Mutating a nanobody against the polyketide-8 synthase acyl carrier protein

The target is the bacterial polyketide-8 synthase acyl carrier protein: MKLNELIIETFVLSSDISVKDEQGPGDLPGWDSLGHLTLMNAIERVYSVSVDMEEMIAIETVLDIRALLTEKGISDF

The starting nanobody, numbered sequentially like the target: DVQLQASGGGSVQAGGSLRLSCVASQNLSSRYVLGWYRQVPGSQRERVALIWQETTAYAGSVEGRFTISRDNAKNSIYLQMNNLKPEDSAVYYCRASRYRIYWGQGTQVTVSS

Backbone model:
């Protein structure tokens, strides 16, 4: 599953929404503190990775998520 | 720990240009998400520009006017700011992120009309 599709699905966004790499918590409907935790859990499930608390706090943008997935050895997201 | 030192701020008339620099205490590898943020008093710090590997991303308000770049040999990132507007006036901060967030000290940019 592509990361942008996962974000759209997690926050129940219109499929017409264009998710941009500079966006983060507060920039998309539903991406509040609870939504951020929900998204991190979805990322762990979908990509079979572990995201600890320090990593979760350091994620402020979609680009941060791409970098995290790459660091964890994921090549297709 | 990564230490970041930002410089290059100053005063300029609207339409002018400035180039901000940020030097890191260690190698800024492609593993880091690097960026520039800005803050005006009383507001939250806002994202301006990001770079990771070959990917760049910009806030809509600066796209086409600002360019983020890096020089790995100098452990540095830059923000070239062209066609500056009074609303670009802010304290600018550089940021590096991998497992935690590291901030530079701010450098003031003031654009007069």
């Amino acid at each position: 599953m592509k990361l942008n599709e996962l974000i759209i699905e997690t926050f129940v966004l219109s499929s017409d929404i264009s998710v941009k790499d500079e966006q983060g918590p507060g920039d998309l409907p539903g991406w509040d503190s609870l939504g951020h935790l929900t998204l991190m859990n979805a990322i762990e499930r979908v990509y079979s990775v572990s995201v600890d608390m320090e990593e979760m706090i350091a994620i402020e943008t979609v680009l941060d998520i791409r970098a995290l997935l790459t660091e964890k050895g994921i090549s297709d997201f | 720990d990564v230490q970041l030192q930002a410089s290059g701020g100053g005063s300029v008339q609207a339409g002018g240009s400035l180039r901000l620099s940020c030097v890191a205490s260690q190698n800024l590898s492609s593993r880091y998400v690097l960026g520039w943020y800005r803050q005006v008093p009383g507001s939250q710090r806002e994202r301006v520009a990001l770079i990771w590997q070959e990917t760049t991303a910009y806030a809509g308000s600066v796209e086409g006017r600002f360019t983020i770049s890096r020089d790995n040999a100098k452990n540095s990132i830059y923000l070239q700011m062209n066609n500056l507007k009074p609303e670009d006036s802010a304290v600018y901060y550089c940021r590096a992120s991998r497992y935690r967030i590291y901030w530079g000290q701010g450098t003031q940019v003031t654009v007069s009309s």

Every structure and every effect on binding described here comes from computation rather than experiment.

The first candidate is Y58→E/R95→S. The binder's Y58, in CDR2, grazes target E22, while its R95, in CDR3, forms salt bridges with target E60 and D64 and a hydrogen bond to the A58 backbone. Predicted affinity worsens sharply, and no reliable bound arrangement emerges. Removing a positive charge and adding a negative one probably suits this acidic surface poorly, though the two effects cannot be separated.

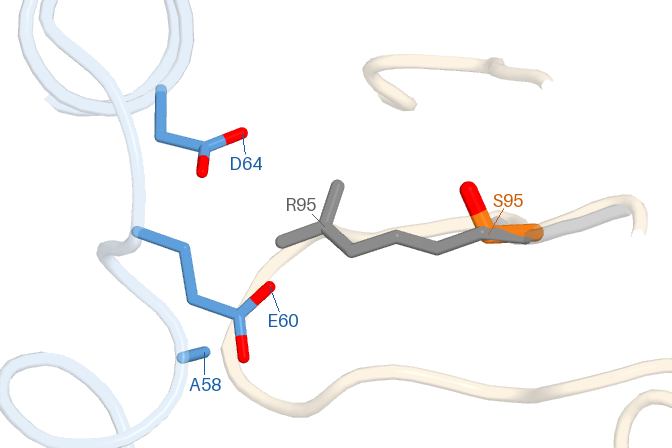
R95→S overlaid on the earlier pose near target A58, E60 and D64, with the old side chain gray, the new one orange and target residues blue. In every panel, a dashed line is a polar contact in that particular model; the discussion ignores those that don't recur across predictions.

Next comes V33→H/R95→K, again replacing that arginine, along with a CDR1 valine that rests against target L63. This binder is predicted to underperform the baseline badly, and its placement is uncertain. Lysine keeps the charge but lacks arginine's broad hydrogen-bonding head, and histidine is larger and more polar than valine. Either could be responsible.

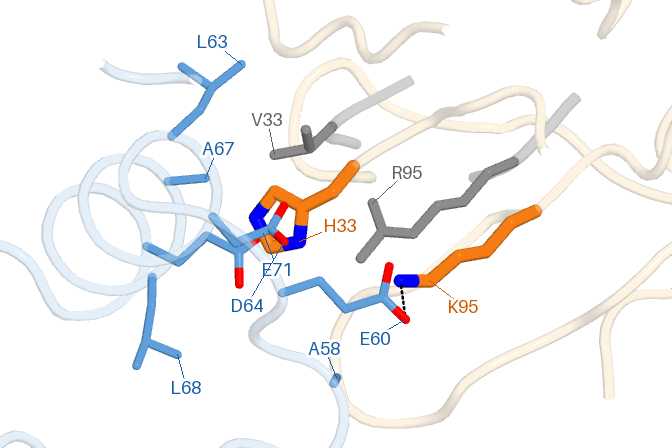
V33→H/R95→K with target residues including A58, E60, L63 and D64.

S97→P replaces a CDR3 serine that lightly brushes target A58 and D64. Its predicted affinity comes out about even with the baseline. Proline and the binder's V33 now lie against D64, but R95 loses its salt bridge there and the binder's Y99 lets go of target E71. Gains and losses may cancel, and serine stays.

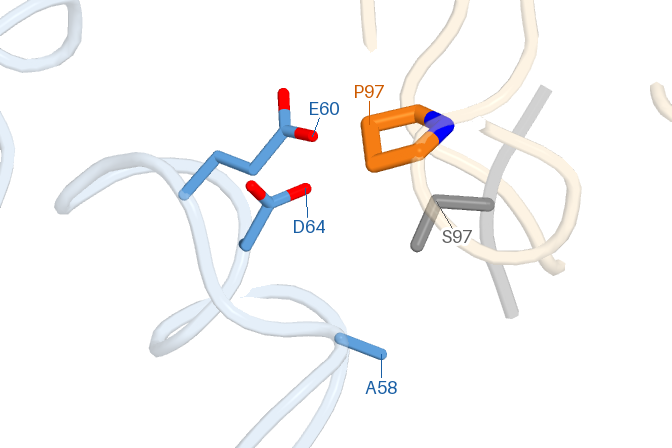
S97→P with target A58, E60 and D64.

S97→T gives the same serine an extra methyl group. The model says this leaves the interface about as strong as before. Threonine only skims target A58, so it seems to add nothing useful, and the starting design remains the baseline.

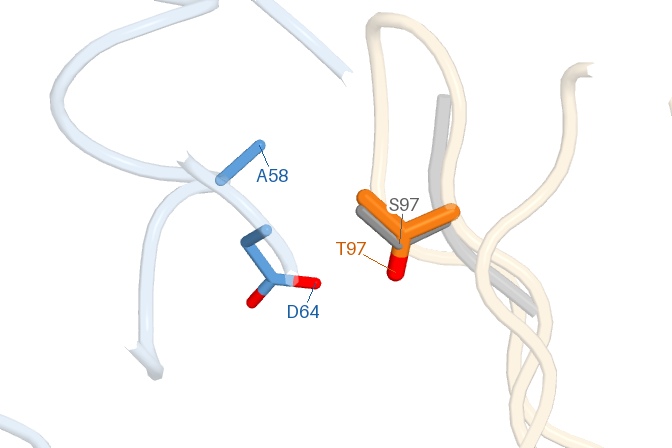
S97→T with target A58 and D64.

Y99→H changes a CDR3 tyrosine that leans on target E71 and hydrogen-bonds to it. Here, predicted binding gets better. Histidine keeps the hydrogen bond without the packing. A smaller polar ring that can take up a positive charge may suit the acidic surroundings, although the contacts alone do not explain the gain. H99 joins the baseline.

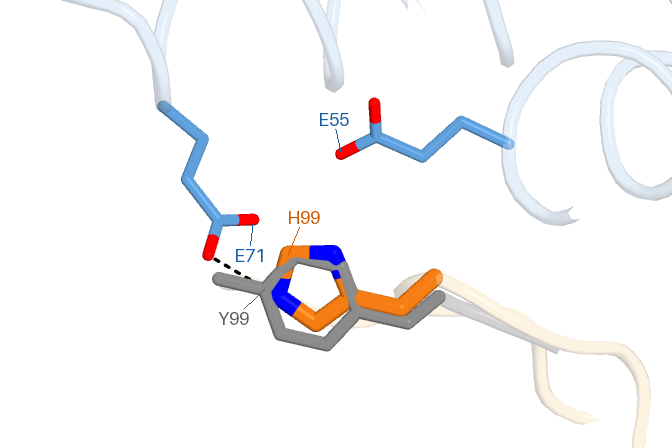
Y99→H with target E55 and E71.

W52→F shrinks a CDR2 tryptophan that covers L63, R66, A67 and T70 on a target helix. Computed affinity is roughly maintained. Phenylalanine gives up R66 but keeps the rest, and the binder's H99 settles against target E71. A single ring appears sufficient for this patch, but with no clear gain the baseline keeps tryptophan.

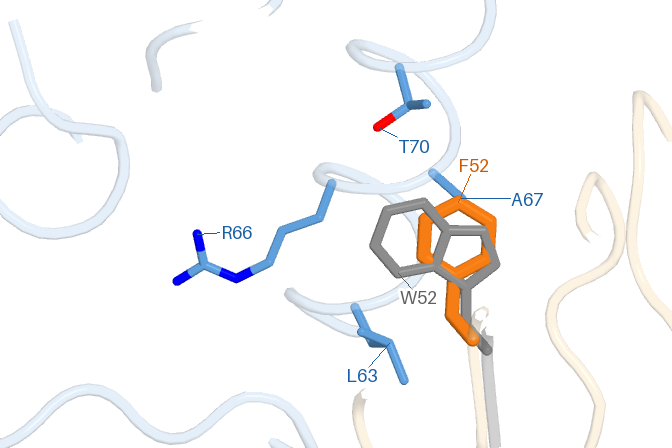
W52→F with target L63, R66, A67 and T70.

Q53→S shortens the neighboring CDR2 glutamine, which only just reaches target T70. The binder with this mutation falls far short of the baseline in predicted binding. Serine makes no lasting contact with the target. So faint a lost contact hardly explains the drop; glutamine may also help shape the loop.

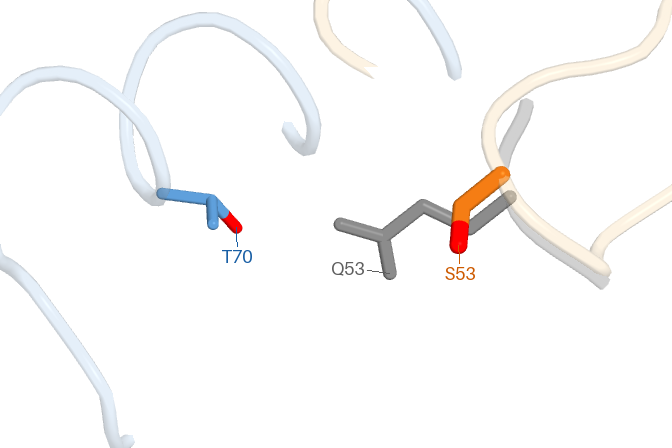
Q53→S with target T70.

R100→N removes a CDR3 arginine that lies along target E54 and forms a salt bridge with it. Predicted affinity comes out far behind the baseline, with no dependable docking. Asparagine is short and neutral, so the likely cause is the loss of both the reach and the charge needed to pair with E54.

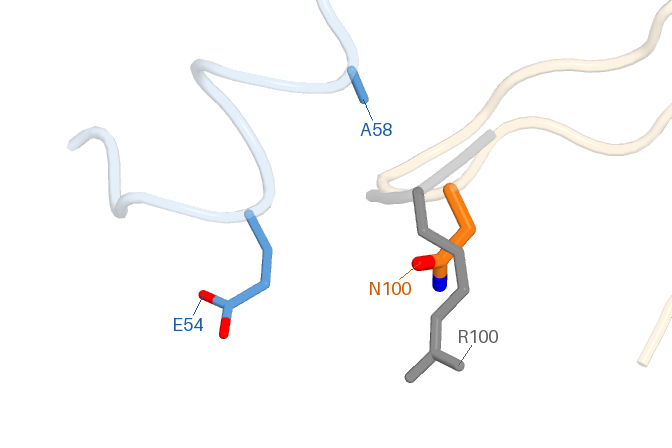
R100→N with target E54 and A58.

S97→H/H99→N alters both the serine near target A58 and D64 and the histidine bonded to target E71. The model says the pair greatly weakens the interface. H97 presses against D64 and A58, hydrogen-bonding to both, but the binder's R95 loses its bonds to those same residues. The binder's R47 also loses a hydrogen bond to the target E60 backbone, and N99 leaves E71 and merely grazes target E54. The new contacts may come at the expense of better ones, though neither mutation can be blamed alone.

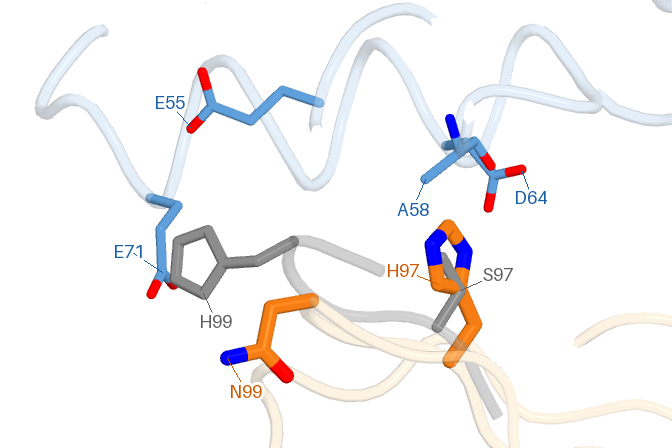
S97→H/H99→N with target E55, A58, D64 and E71.

R31→Y replaces a CDR1 arginine that makes only glancing contact with target E71. With this change, predicted binding gets better. Tyrosine lies against both T70 and E71, and the binder's H99 gains contact with target E55. Even on an acidic target, a well-seated ring can apparently offer more than a charge that forms no salt bridge. Y31 is carried forward.

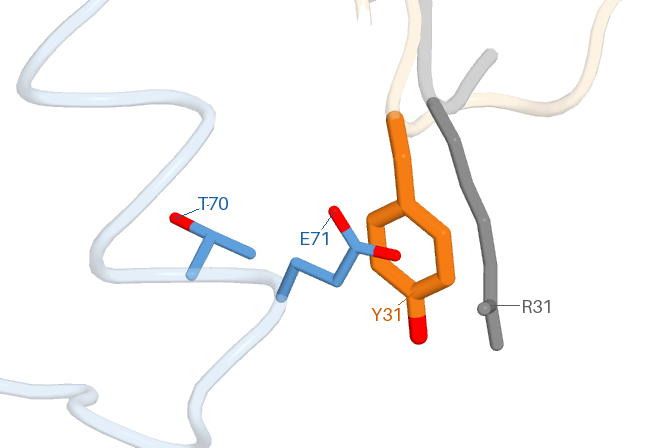
R31→Y with target T70 and E71.

W52→L puts an aliphatic side chain in place of the tryptophan spanning target L63, R66, A67 and T70. Modelled affinity worsens greatly. Leucine holds the first three but misses T70, and the binder's T55 slips off L63. Since phenylalanine was tolerated, being hydrophobic seems insufficient here; a flat ring reaching T70 may be what matters.

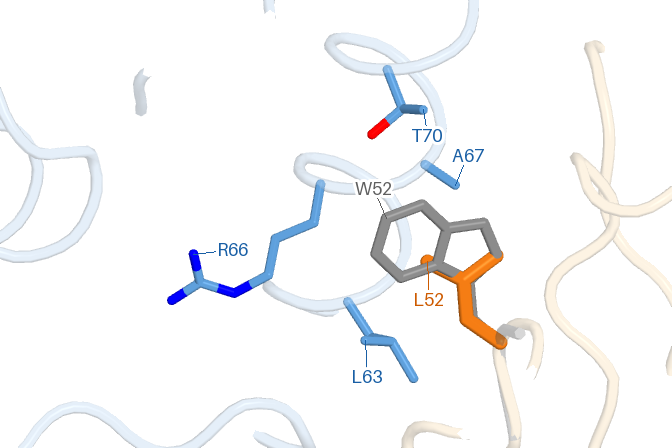
W52→L with target L63, R66, A67 and T70.

W52→F/A59→I pairs phenylalanine at that same helical patch with a change to a CDR2 alanine that has no stable target contact. This binder is predicted to outbind the baseline. F52 covers target L63, A67 and T70, while I59 just reaches target E22. The earlier neutral result for W52→F hints that isoleucine helps, but that baseline lacked Y31 and A59→I is never tested alone. Both mutations are kept.

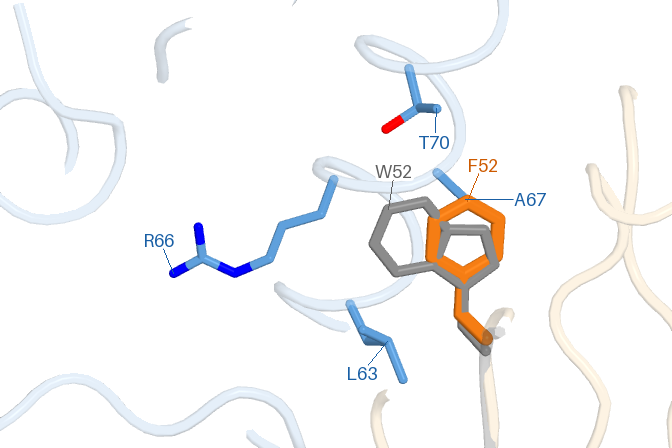
W52→F with target L63, R66, A67 and T70.

A57→P changes a CDR2 alanine nestled against the target loop at D21 and E22. Its computed affinity comes out behind the baseline. Proline keeps those contacts and adds target L63, so lost packing is not the explanation. Its rigid ring and missing backbone NH may strain this part of the binder.

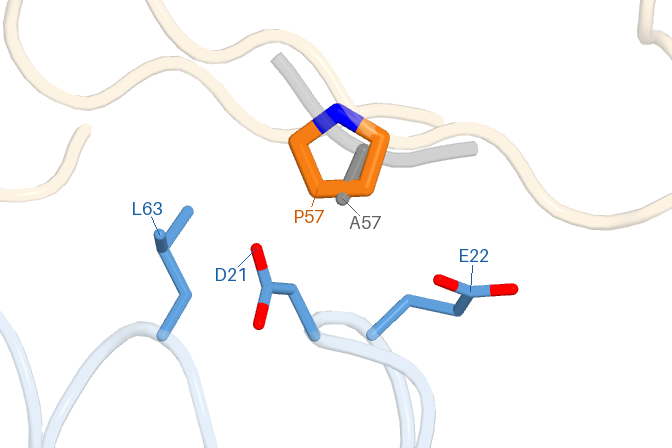
A57→P with target D21, E22 and L63.

F52→Y adds a hydroxyl to the ring resting on target L63, A67 and T70. The model says this severely weakens the interface. Tyrosine retains L63 and A67 but, like leucine, loses T70. The hydroxyl may find no partner and push the ring out of place, so an aromatic ring alone does not seem to be enough.

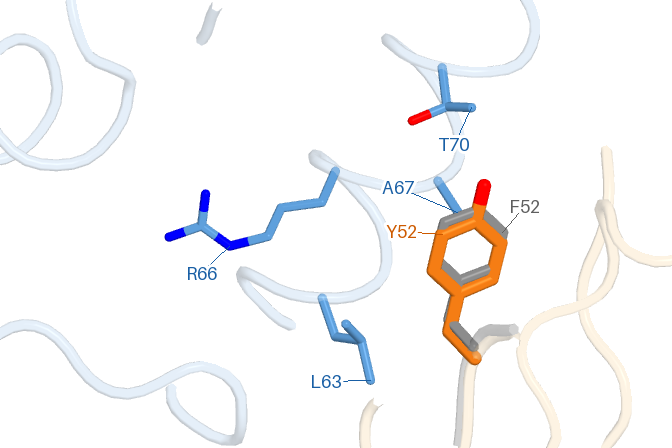
F52→Y with target L63, R66, A67 and T70.

V33→W greatly enlarges the CDR1 valine beside target L63. Predicted binding gets much worse, and the nanobody has no convincing position on the target. Valine probably fills a tight space against the helix, leaving no room for an indole ring.

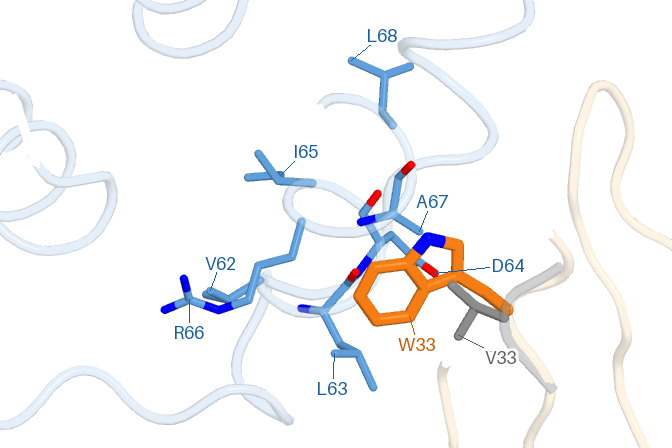
V33→W overlaid on the earlier pose near target residues including L63, D64 and A67.

V33→H, this time alone, replaces the same valine at target L63. Predicted affinity worsens sharply, again without a trustworthy bound structure. Together with tryptophan, this suggests that the site needs something compact and nonpolar. Histidine could therefore account for the earlier V33→H/R95→K result, which leaves the effect of lysine unknown.

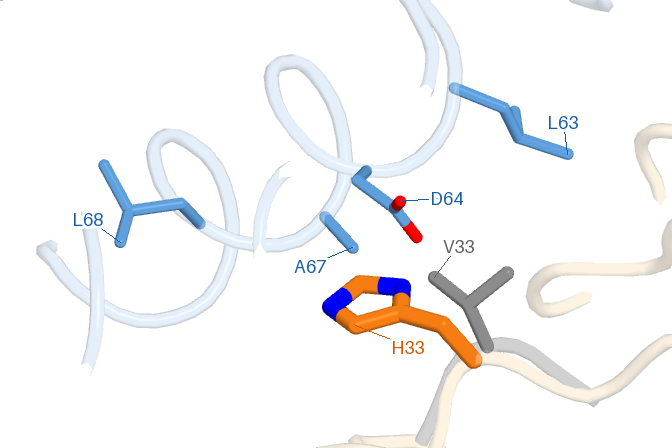
V33→H overlaid on the earlier pose near target L63, D64, A67 and L68.

Y31→Q/S97→V replaces the tyrosine lying on target T70 and E71 and the serine brushing target A58 and D64. This binder is predicted to underperform the baseline. Glutamine keeps E71 but loses T70, valine only skims A58, and the binder's H99 parts from target E55. Similarly shaped threonine was tolerated at position 97, so losing the ring is the likelier cause, though the pair does not isolate it. Neither mutation is kept.

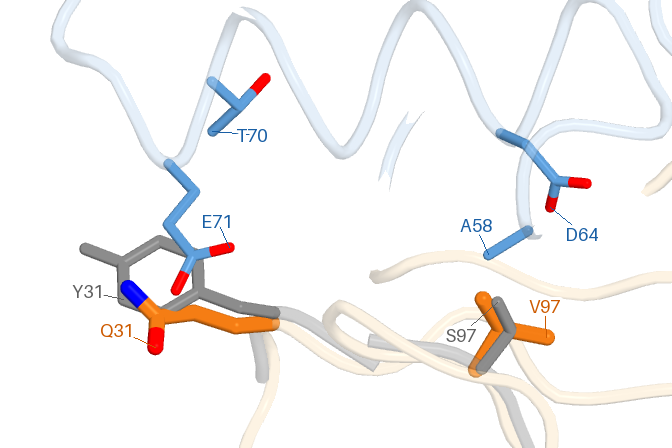
Y31→Q/S97→V with target A58, D64, T70 and E71.

The best design overall carries R31→Y/W52→F/A59→I/Y99→H. It is predicted to bind far better than the starting nanobody, with a confidently modelled interface.

Its sequence is: DVQLQASGGGSVQAGGSLRLSCVASQNLSSYYVLGWYRQVPGSQRERVALIFQETTAYIGSVEGRFTISRDNAKNSIYLQMNNLKPEDSAVYYCRASRHRIYWGQGTQVTVSS

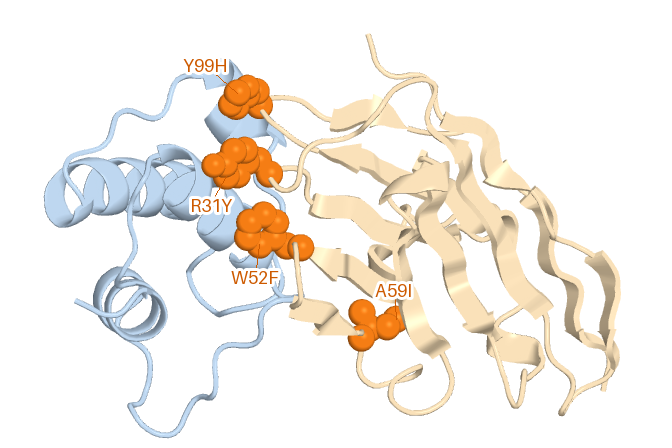
The final complex, with the target pale blue, the binder pale orange and the side chains that differ from the start as orange spheres.

For this target, the predictions favor positive charges placed to pair with its acidic residues. Binder R100 meets target E54, R95 meets E60 and D64, R98 meets E71, and framework R47 meets D27, while framework Y37 hydrogen-bonds to E60. Of these, only R100 is changed on its own, and R95 only in pairs, all at a large predicted cost. Histidine is preferred to tyrosine at binder position 99, beside target E55 and E71.

The predictions also favor a close nonpolar fit around target L63 and A67, with a small valine at binder position 33, L50 alongside, and phenylalanine or tryptophan at 52. Contact with target T70 repeatedly accompanies the better results, which supports tyrosine at binder position 31 and keeping Q53. Isoleucine at 59 is favored in combination with F52, and serine is sufficient at 97. The changes to avoid are bulky rings at 33, leucine or tyrosine at 52, serine at 53, proline at 57, a short neutral residue at 100 and, more tentatively, anything that displaces R95 from its partners.